# Nanobody loop substitutions against a DUF1508 protein

The target was a DUF1508 domain-containing protein from Gammaproteobacteria. The site lay across a strand, nearby loops and helical segments, with a mix of charged and hydrophobic side chains. All structures and outcomes described here were computed, and none was measured at the bench.

Target sequence: MAARYVLSRSGSQFHFVLKAGNNEIILQGERYTTKQNALSGIASVRANSLYEDRYLLKNAVNGQPMFNLMAANGLVIGTSETYTSAGARENAIRSVMTNGPEAPIDDQS

Starting nanobody: QVQLQESGGGLVQAGGSLRLSCTTSGRTADAAAFSWFRQAPGEEREFVGAIYRIRGRTDYADSVKGRFTISRDNAKNTFYLQMNSLKTEDTAVYYCAAGSYGRARRPELYTYWGQGTQVTVSS

Computed backbone of the complex, before any changes:
């Protein structure tokens, strides 16, 4: 499978995920009231995902590692799954850095 | 809880070199950036440089660029500041810091700090 953004609808809102080539979700977008805002969210992820200074490392409530991708202005533009180890989180960040700038959009909305 | 300890400070002549070490203990897995700051008497704490966890990129203040180098040794849980071509204006207490956010020049973004090590550059 190729890495891709999957844009979909959830009720009246739009949402995207970034999937790696192994079909794992490596980043989830925010929820948007319009398709255009979701597409702008994808563009923001493309622009920011290359830069390692845009990643905030954190833990979920259950203690599992996770991360946020941030825009240059500090807004959260993507959120990871939780991982069983810091190493798995690091691999996912490297995957987002590699795939985020150029991955095509699979528009399922 | 991460603990940081600086070492390697001291007195050095202008034009000389010195290497500072920052040893980390506890879990550093939450740190996205490892950095050095410095503070001269009567001055605000100033950014010196940082090394980022994922790809090891470095960032330096203009005042030290080309003279200072940051490196990290994961096996020893230590990162370093190699200071070359030292000037009297480099005299300061040097602090190492670790933070969970990669945008690393602002001291308020760092959670963990060492206690500082004095570097004095004599003419």
């Amino acid at each position: 499978m190729a890495a891709r953004y999957v844009l979909s609808r959830s009720g009246s809102q739009f949402h995207f995920v970034l999937k790696a080539g192994n079909n794992e979700i490596i980043l989830q977008g925010e929820r948007y009231t319009t398709k255009q805002n979701a597409l702008s969210g994808i563009a923001s992820v493309r622009a920011n995902s290359l830069y390692e200074d845009r990643y905030l490392l954190k833990n979920a409530v259950n203690g599992q590692p996770m991360f946020n991708l941030m825009a240059a202005n500090g807004l959260v533009i993507g959120t990871s799954e939780t991982y069983t180890s810091a190493g798995a989180r690091e691999n996912a960040i490297r995957s987002v850095m590699t795939n985020g700038p150029e991955a095509p959009i699979d528009d399922q909305s | 809880q991460v603990q940081l300890q600086e070492s390697g400070g001291g007195l050095v002549q202008a034009g000389g070199s010195l290497r500072l070490s920052c040893t980390t203990s506890g879990r550093t897995a939450d740190a996205a950036a490892f950095s050095w700051f410095r503070q001269a008497p009567g001055e605000e704490r100033e950014f010196v440089g940082a090394i980022y966890r994922i790809r090891g990129r470095t960032d330096y203040a203009d005042s030290v660029k080309g003279r200072f180098t940051i490196s990290r040794d994961n096996a020893k849980n230590t990162f370093y500041l190699q200071m070359n071509s030292l000037k009297t204006e480099d005299t300061a207490v040097y602090y190492c810091a670790a933070g969970s956010y990669g945008r690393a020049r602002r001291p308020e973004l760092y959670t963990y700090w060492g206690q500082g090590t004095q570097v004095t550059v004599s003419s």

Numbering is sequential along each chain and follows no antibody scheme. Each design was made from, and compared with, the current lead, meaning the best design up to that point.

## The CDR3 base and the charged contacts of CDR1 and CDR2

The first design had aspartate in place of Thr111, a CDR3 residue with no persistent target contact. Predicted affinity increased, and the substitution was carried forward. Asp111 made no lasting contact either, so the contacts did not explain the gain.

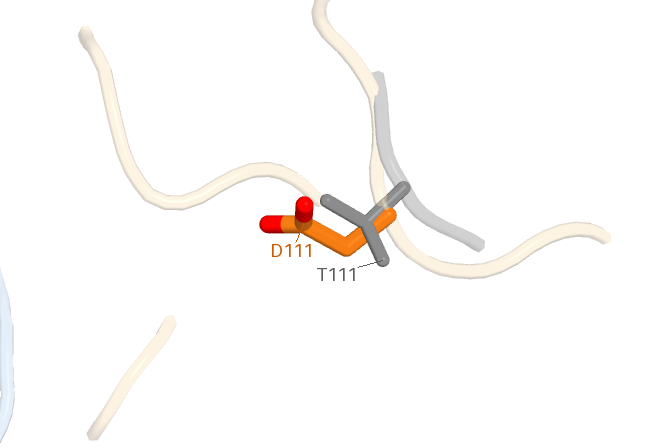
Aspartate (orange) in place of binder Thr111 (gray), with no target residue (blue in close-ups) near enough to be drawn. Here and below, any dashes link polar atoms that lie close in one sampled model; some don't hold up in repeat predictions, and the text doesn't count them.

In CDR1, isoleucine went in place of Asp30, which formed a salt bridge with the target's Arg89. This was a poorer predicted binder, and Asp30 stayed. No reliable pose emerged for the variant, so its contacts could not be read. Removing the negative charge that paired with the arginine was a plausible cause.

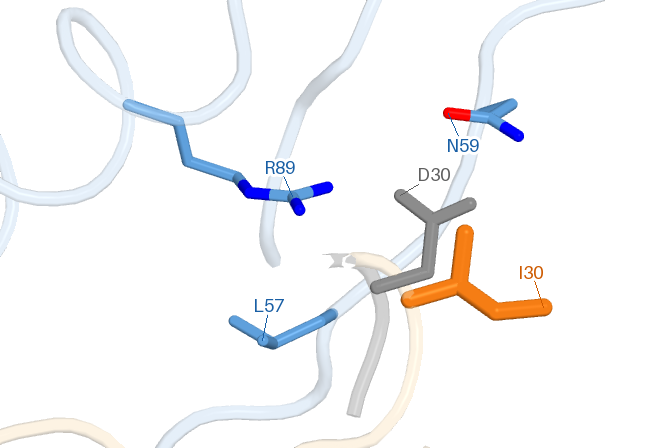
Isoleucine in place of binder Asp30, with target Leu57, Asn59 and Arg89.

Threonine was tried in place of Arg55 in CDR2. The arginine lay against target Glu52 and Met97 and hydrogen bonded to Glu52 through its backbone. Predicted binding was improved, making this the current lead. Thr55 kept the backbone bond and added a side-chain hydrogen bond to Glu52. The backbone of binder Ile54 also bonded to that glutamate, while binder Arg57 lost its backbone bond to it and a salt bridge with target Asp53. A short hydroxyl side chain probably suited a carboxylate held so close to the loop backbone.

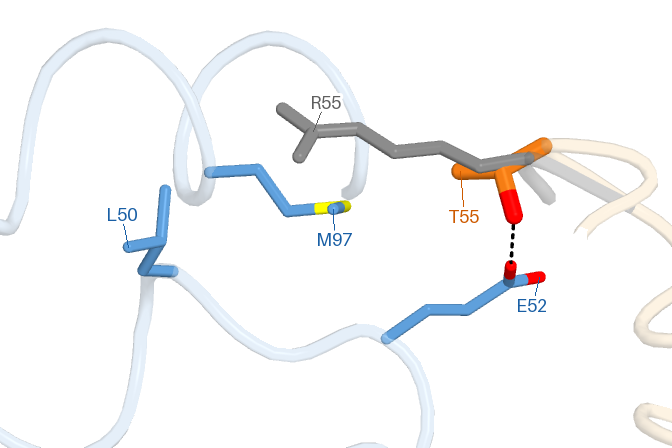
Threonine in place of binder Arg55, with target Leu50, Glu52 and Met97.

## CDR3 along the target strand

The next design had leucine in place of Tyr101, whose ring rested against target Arg54, Tyr55, Leu56 and Met70. The result was a large predicted loss. Leu101 reached only Leu56. In CDR2, Tyr52 lost contact with target Asp53 and Ile54 with target Glu52, although binder Arg27 gained a hydrogen bond to target Asn59. Hydrophobicity alone seemed insufficient, probably because leucine could not span the patch as the broad aromatic ring did.

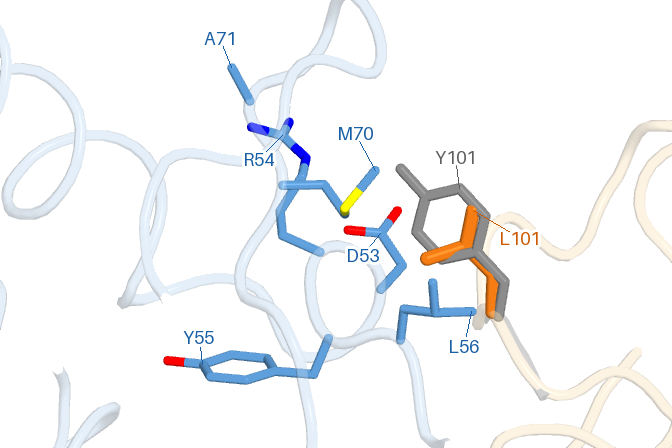
Leucine in place of binder Tyr101, with target residues including Arg54, Tyr55, Leu56 and Met70.

One position along, phenylalanine went in place of Gly102, which only grazed target Asp53 and Tyr55. Predicted affinity decreased. The new ring settled against target Arg54, Leu56 and Met70, and binder Ser100 gained a hydrogen bond to the backbone of target Leu57. However, the binder's Tyr101 and Arg103 lost their packing against target Arg54 and Asp53 respectively, and its Ala29 lost a backbone bond to target Arg89. The phenylalanine may have competed for surface that Tyr101 already used, while restricting a backbone that glycine left flexible.

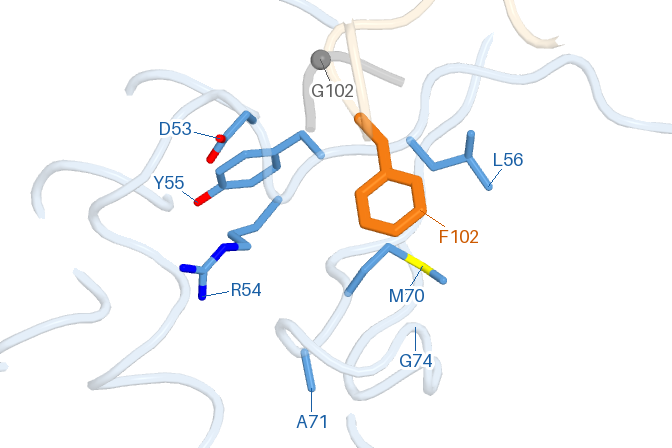
Phenylalanine in place of binder Gly102, with target residues including Asp53, Arg54, Leu56 and Met70.

Glutamate was then put in place of Arg103. This CDR3 arginine shared a backbone-to-backbone hydrogen bond with target Asp53, lay along target Asp53, Arg54 and Ala72, and hydrogen bonded to the backbone of Ala72. Its positive charge also sat close to that of Arg54. The variant was expected to be a weaker binder. Glu103 held no consistent contact with the target, so reversing the charge produced no salt bridge to Arg54. Any relief from repulsion was apparently outweighed by the lost contacts.

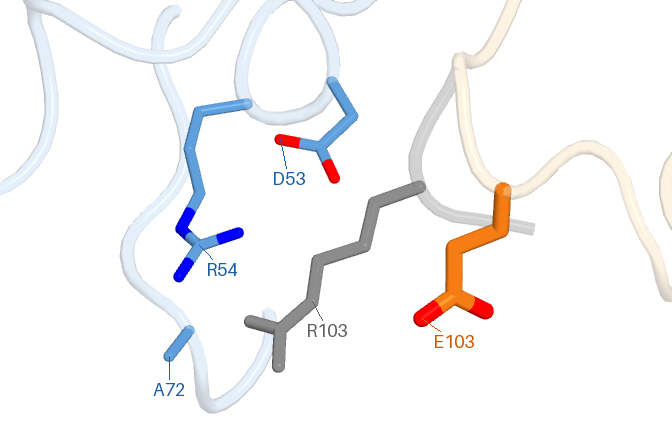
Glutamate in place of binder Arg103, with target Asp53, Arg54 and Ala72.

Asparagine in place of Arg103 offered a short, neutral amide where the arginine had met target Asp53, Arg54 and Ala72. Predicted binding was sharply reduced. Asn103 only brushed Asp53, and in CDR1 both the Ala29 backbone bond and the Asp30 salt bridge to target Arg89 disappeared. The side chain was probably too short to fill the arginine's role, and the disturbance of CDR1 may explain why it fared worse than glutamate.

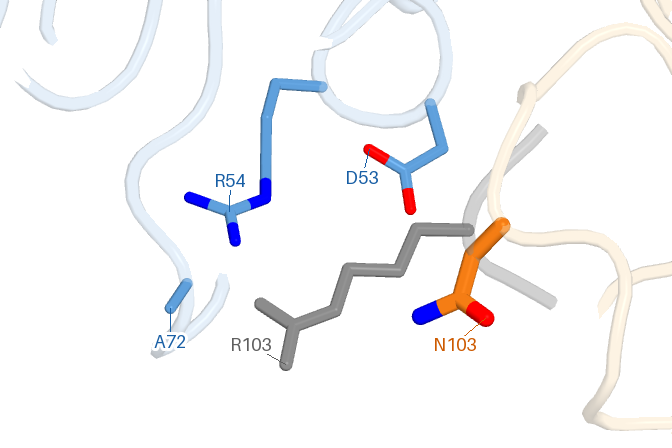
Asparagine in place of binder Arg103, with target Asp53, Arg54 and Ala72.

With leucine in place of Arg103, the same target residues faced a purely hydrophobic side chain. This was a predicted loss, so the current lead kept its arginine. Leu103 preserved the backbone bond with target Asp53 and the packing against Asp53, Arg54 and Ala72, but it could not hydrogen bond to the backbone of Ala72. Together, these variants suggested that the position needed both a long side chain for packing and a hydrogen bond donor at its tip.

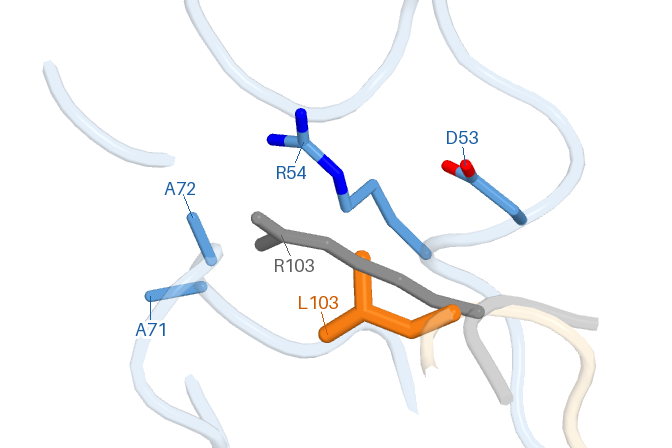
Leucine in place of binder Arg103, with target Asp53, Arg54, Ala71 and Ala72.

## The CDR1 edge

Valine went in place of Ala31, a CDR1 residue in glancing contact with target Leu57. The design was a better predicted binder and became the current lead. Val31 still only skimmed Leu57, but binder Gly102 gained a backbone-to-backbone hydrogen bond with target Tyr55. Some packing was lost, by binder Ile54 with target Glu52, binder Tyr101 with target Arg54, and binder Arg103 with target Asp53. The benefit was probably indirect, perhaps because the larger side chain nudged CDR3 into better alignment with the target strand.

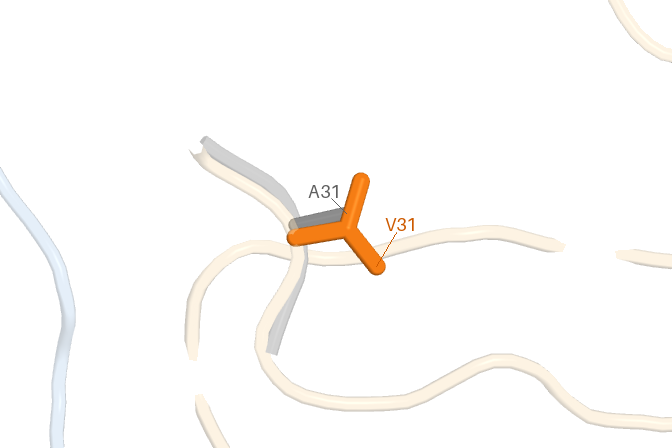
Valine in place of binder Ala31, with no target residue near enough to be drawn.

Nearby, serine was tried in place of Ala29, whose backbone hydrogen bonded to target Arg89. Predicted binding was essentially unchanged, and alanine was retained. Ser29 made the same bond, as might be expected when one small residue replaces another at a main-chain contact.

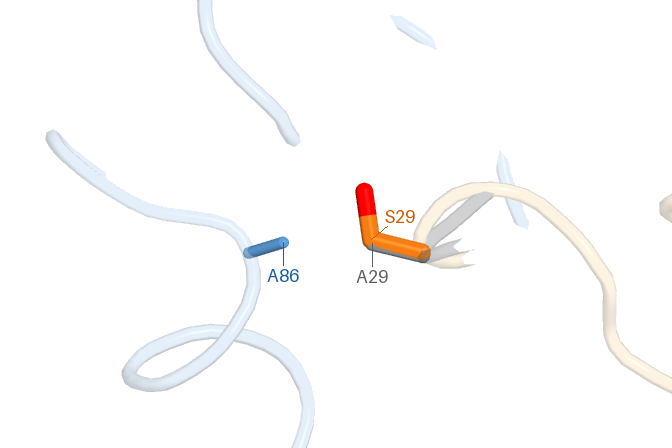
Serine in place of binder Ala29, with target Ala86.

## CDR2 and CDR3 across the helices and strand

Alanine in place of Tyr101 removed the CDR3 ring that, in the current lead, covered target Tyr55, Leu56 and Met70. Predicted affinity decreased steeply. Ala101 scarcely reached Tyr55 and Leu56, and renewed packing of binder Ile54 against target Glu52 did not compensate. As with leucine, the likely problem was leaving much of a hydrophobic patch uncovered.

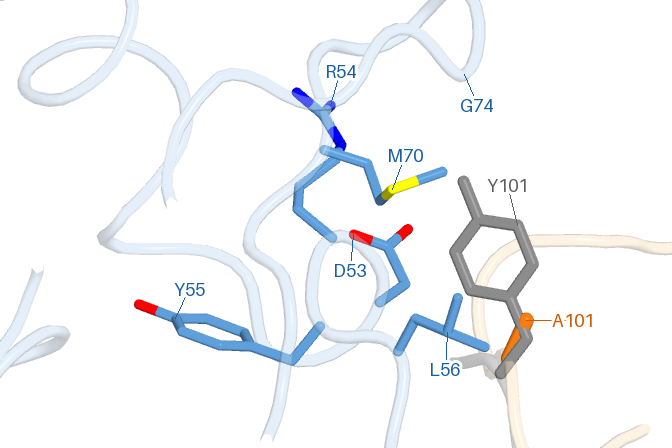
Alanine in place of binder Tyr101, with target residues including Tyr55, Leu56 and Met70.

In CDR2, histidine went in place of Tyr52, which leaned on target Glu52 and Asp53. Predicted affinity stayed about level, and the current lead stood. His52 lay against Glu52 and hydrogen bonded to its backbone. Binder Arg103 gained a salt bridge with target Glu52 and a backbone bond to target Asp53, and binder Asp30 bonded to target Asn59. Against that, the binder's Ile54, Thr55 and Tyr101 lost packing with target Ile93, Met97 and Met70 respectively. The polar gains and hydrophobic losses may have roughly cancelled.

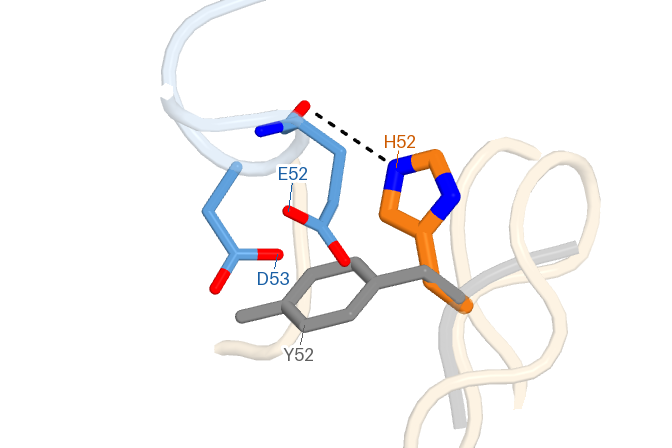
Histidine in place of binder Tyr52, with target Glu52 and Asp53.

The following design carried glutamate in place of Arg53, the CDR2 residue that formed a salt bridge with Glu90 on a target helix. It was expected to be a much weaker binder. Glu53 found no stable partner, and binder Gly102 lost its backbone bond with target Tyr55, though binder Tyr101 regained contact with target Arg54. Turning an attractive charge pair into a repulsive one was the likely cause.

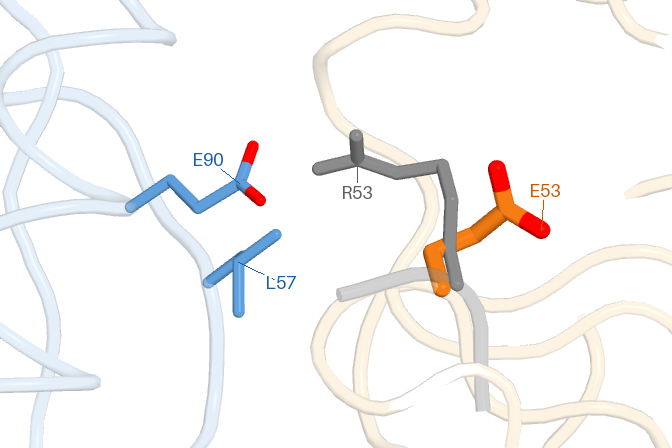
Glutamate in place of binder Arg53, with target Leu57 and Glu90.

Phenylalanine in place of Tyr52 took just the hydroxyl off the CDR2 ring that met target Glu52 and Asp53. There was no clear predicted gain or loss, and tyrosine stayed. Phe52 made the same contacts, while binder Asp30 picked up a hydrogen bond to target Asn59. Read alongside the histidine design, this suggested that a flat ring was enough and the hydroxyl was dispensable.

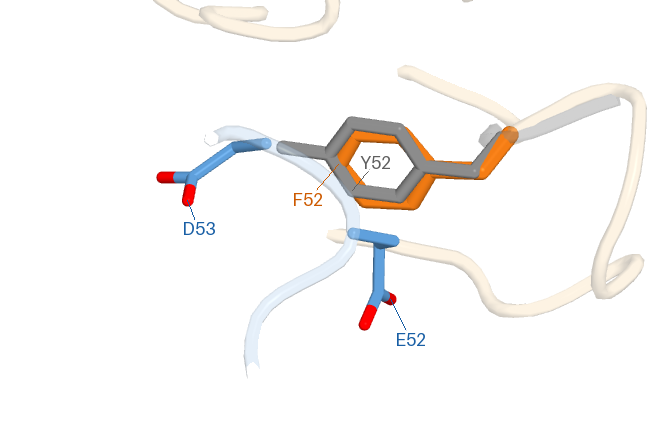
Phenylalanine in place of binder Tyr52, with target Glu52 and Asp53.

Back in CDR3, asparagine was put in place of Gly102, which now paired with the backbone of target Tyr55. This was a far poorer predicted binder. Asn102 lost that bond and made only marginal contact with target Asp53. Since both a polar and an aromatic replacement had lowered predicted affinity, the loop may have relied on a backbone shape that glycine adopts most easily.

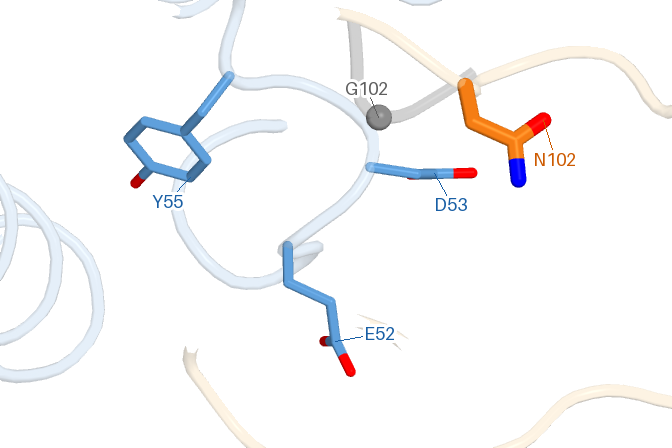
Asparagine in place of binder Gly102, with target Glu52, Asp53 and Tyr55.

Tryptophan went in place of Ser100, a CDR3 residue that sat against target Leu57 and shared a backbone hydrogen bond with it. Predicted binding was greatly reduced. Trp100 kept both interactions and also reached target Lys58, so the contacts did not account for the loss. One possibility was that so bulky a ring strained the close approach of the two backbones.

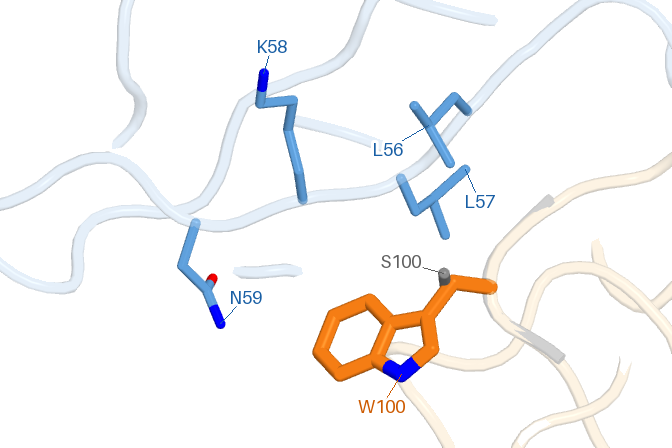
Tryptophan in place of binder Ser100, with target Leu56, Leu57, Lys58 and Asn59.

## The whole interface

The best design overall combined aspartate in place of Thr111, threonine in place of Arg55 and valine in place of Ala31. It was expected to be a much stronger binder than the starting nanobody, and its interface was predicted with confidence.

Final nanobody: QVQLQESGGGLVQAGGSLRLSCTTSGRTADVAAFSWFRQAPGEEREFVGAIYRITGRTDYADSVKGRFTISRDNAKNTFYLQMNSLKTEDTAVYYCAAGSYGRARRPELYDYWGQGTQVTVSS

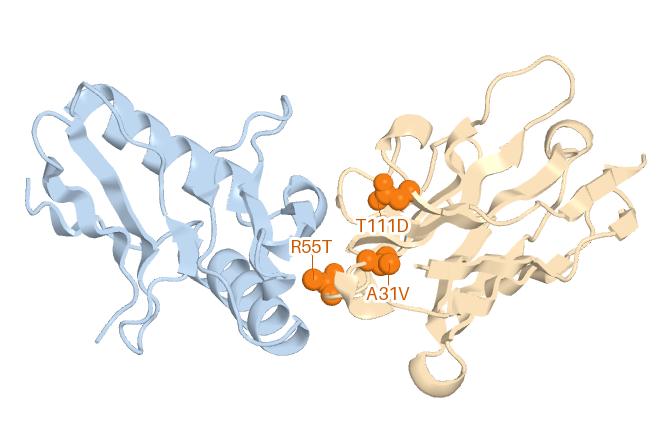
The final complex, with the target in pale blue, the binder in pale orange and the side chains that differ from the start as orange spheres.

Against this target, the predictions favored a CDR3 whose Ser100, Gly102 and Arg103 paired backbone to backbone with target Leu57, Tyr55 and Asp53. That stretch did best with a small residue at 100, a broad aromatic ring at 101 over target Tyr55, Leu56 and Met70, glycine at 102, and a long hydrogen bond donor at 103 reaching target Ala72.

In CDR2, they favored a positive charge at 53 facing target Glu90 and a short hydroxyl side chain at 55 beside target Glu52. Position 52 accepted each ring tried, while Ile54, which was never varied, lay against target Glu90, Ile93 and Arg94. CDR1 did best with an acid at 30 for target Arg89, and it tolerated alanine or serine at 29. The binder's Val31 and Asp111 improved predicted binding with little or no direct contact.

The substitutions to avoid, by these predictions, were those that shrank the binder's Tyr101, added bulk at Ser100 or Gly102, replaced Arg103, reversed the charge of Arg53 or made Asp30 hydrophobic.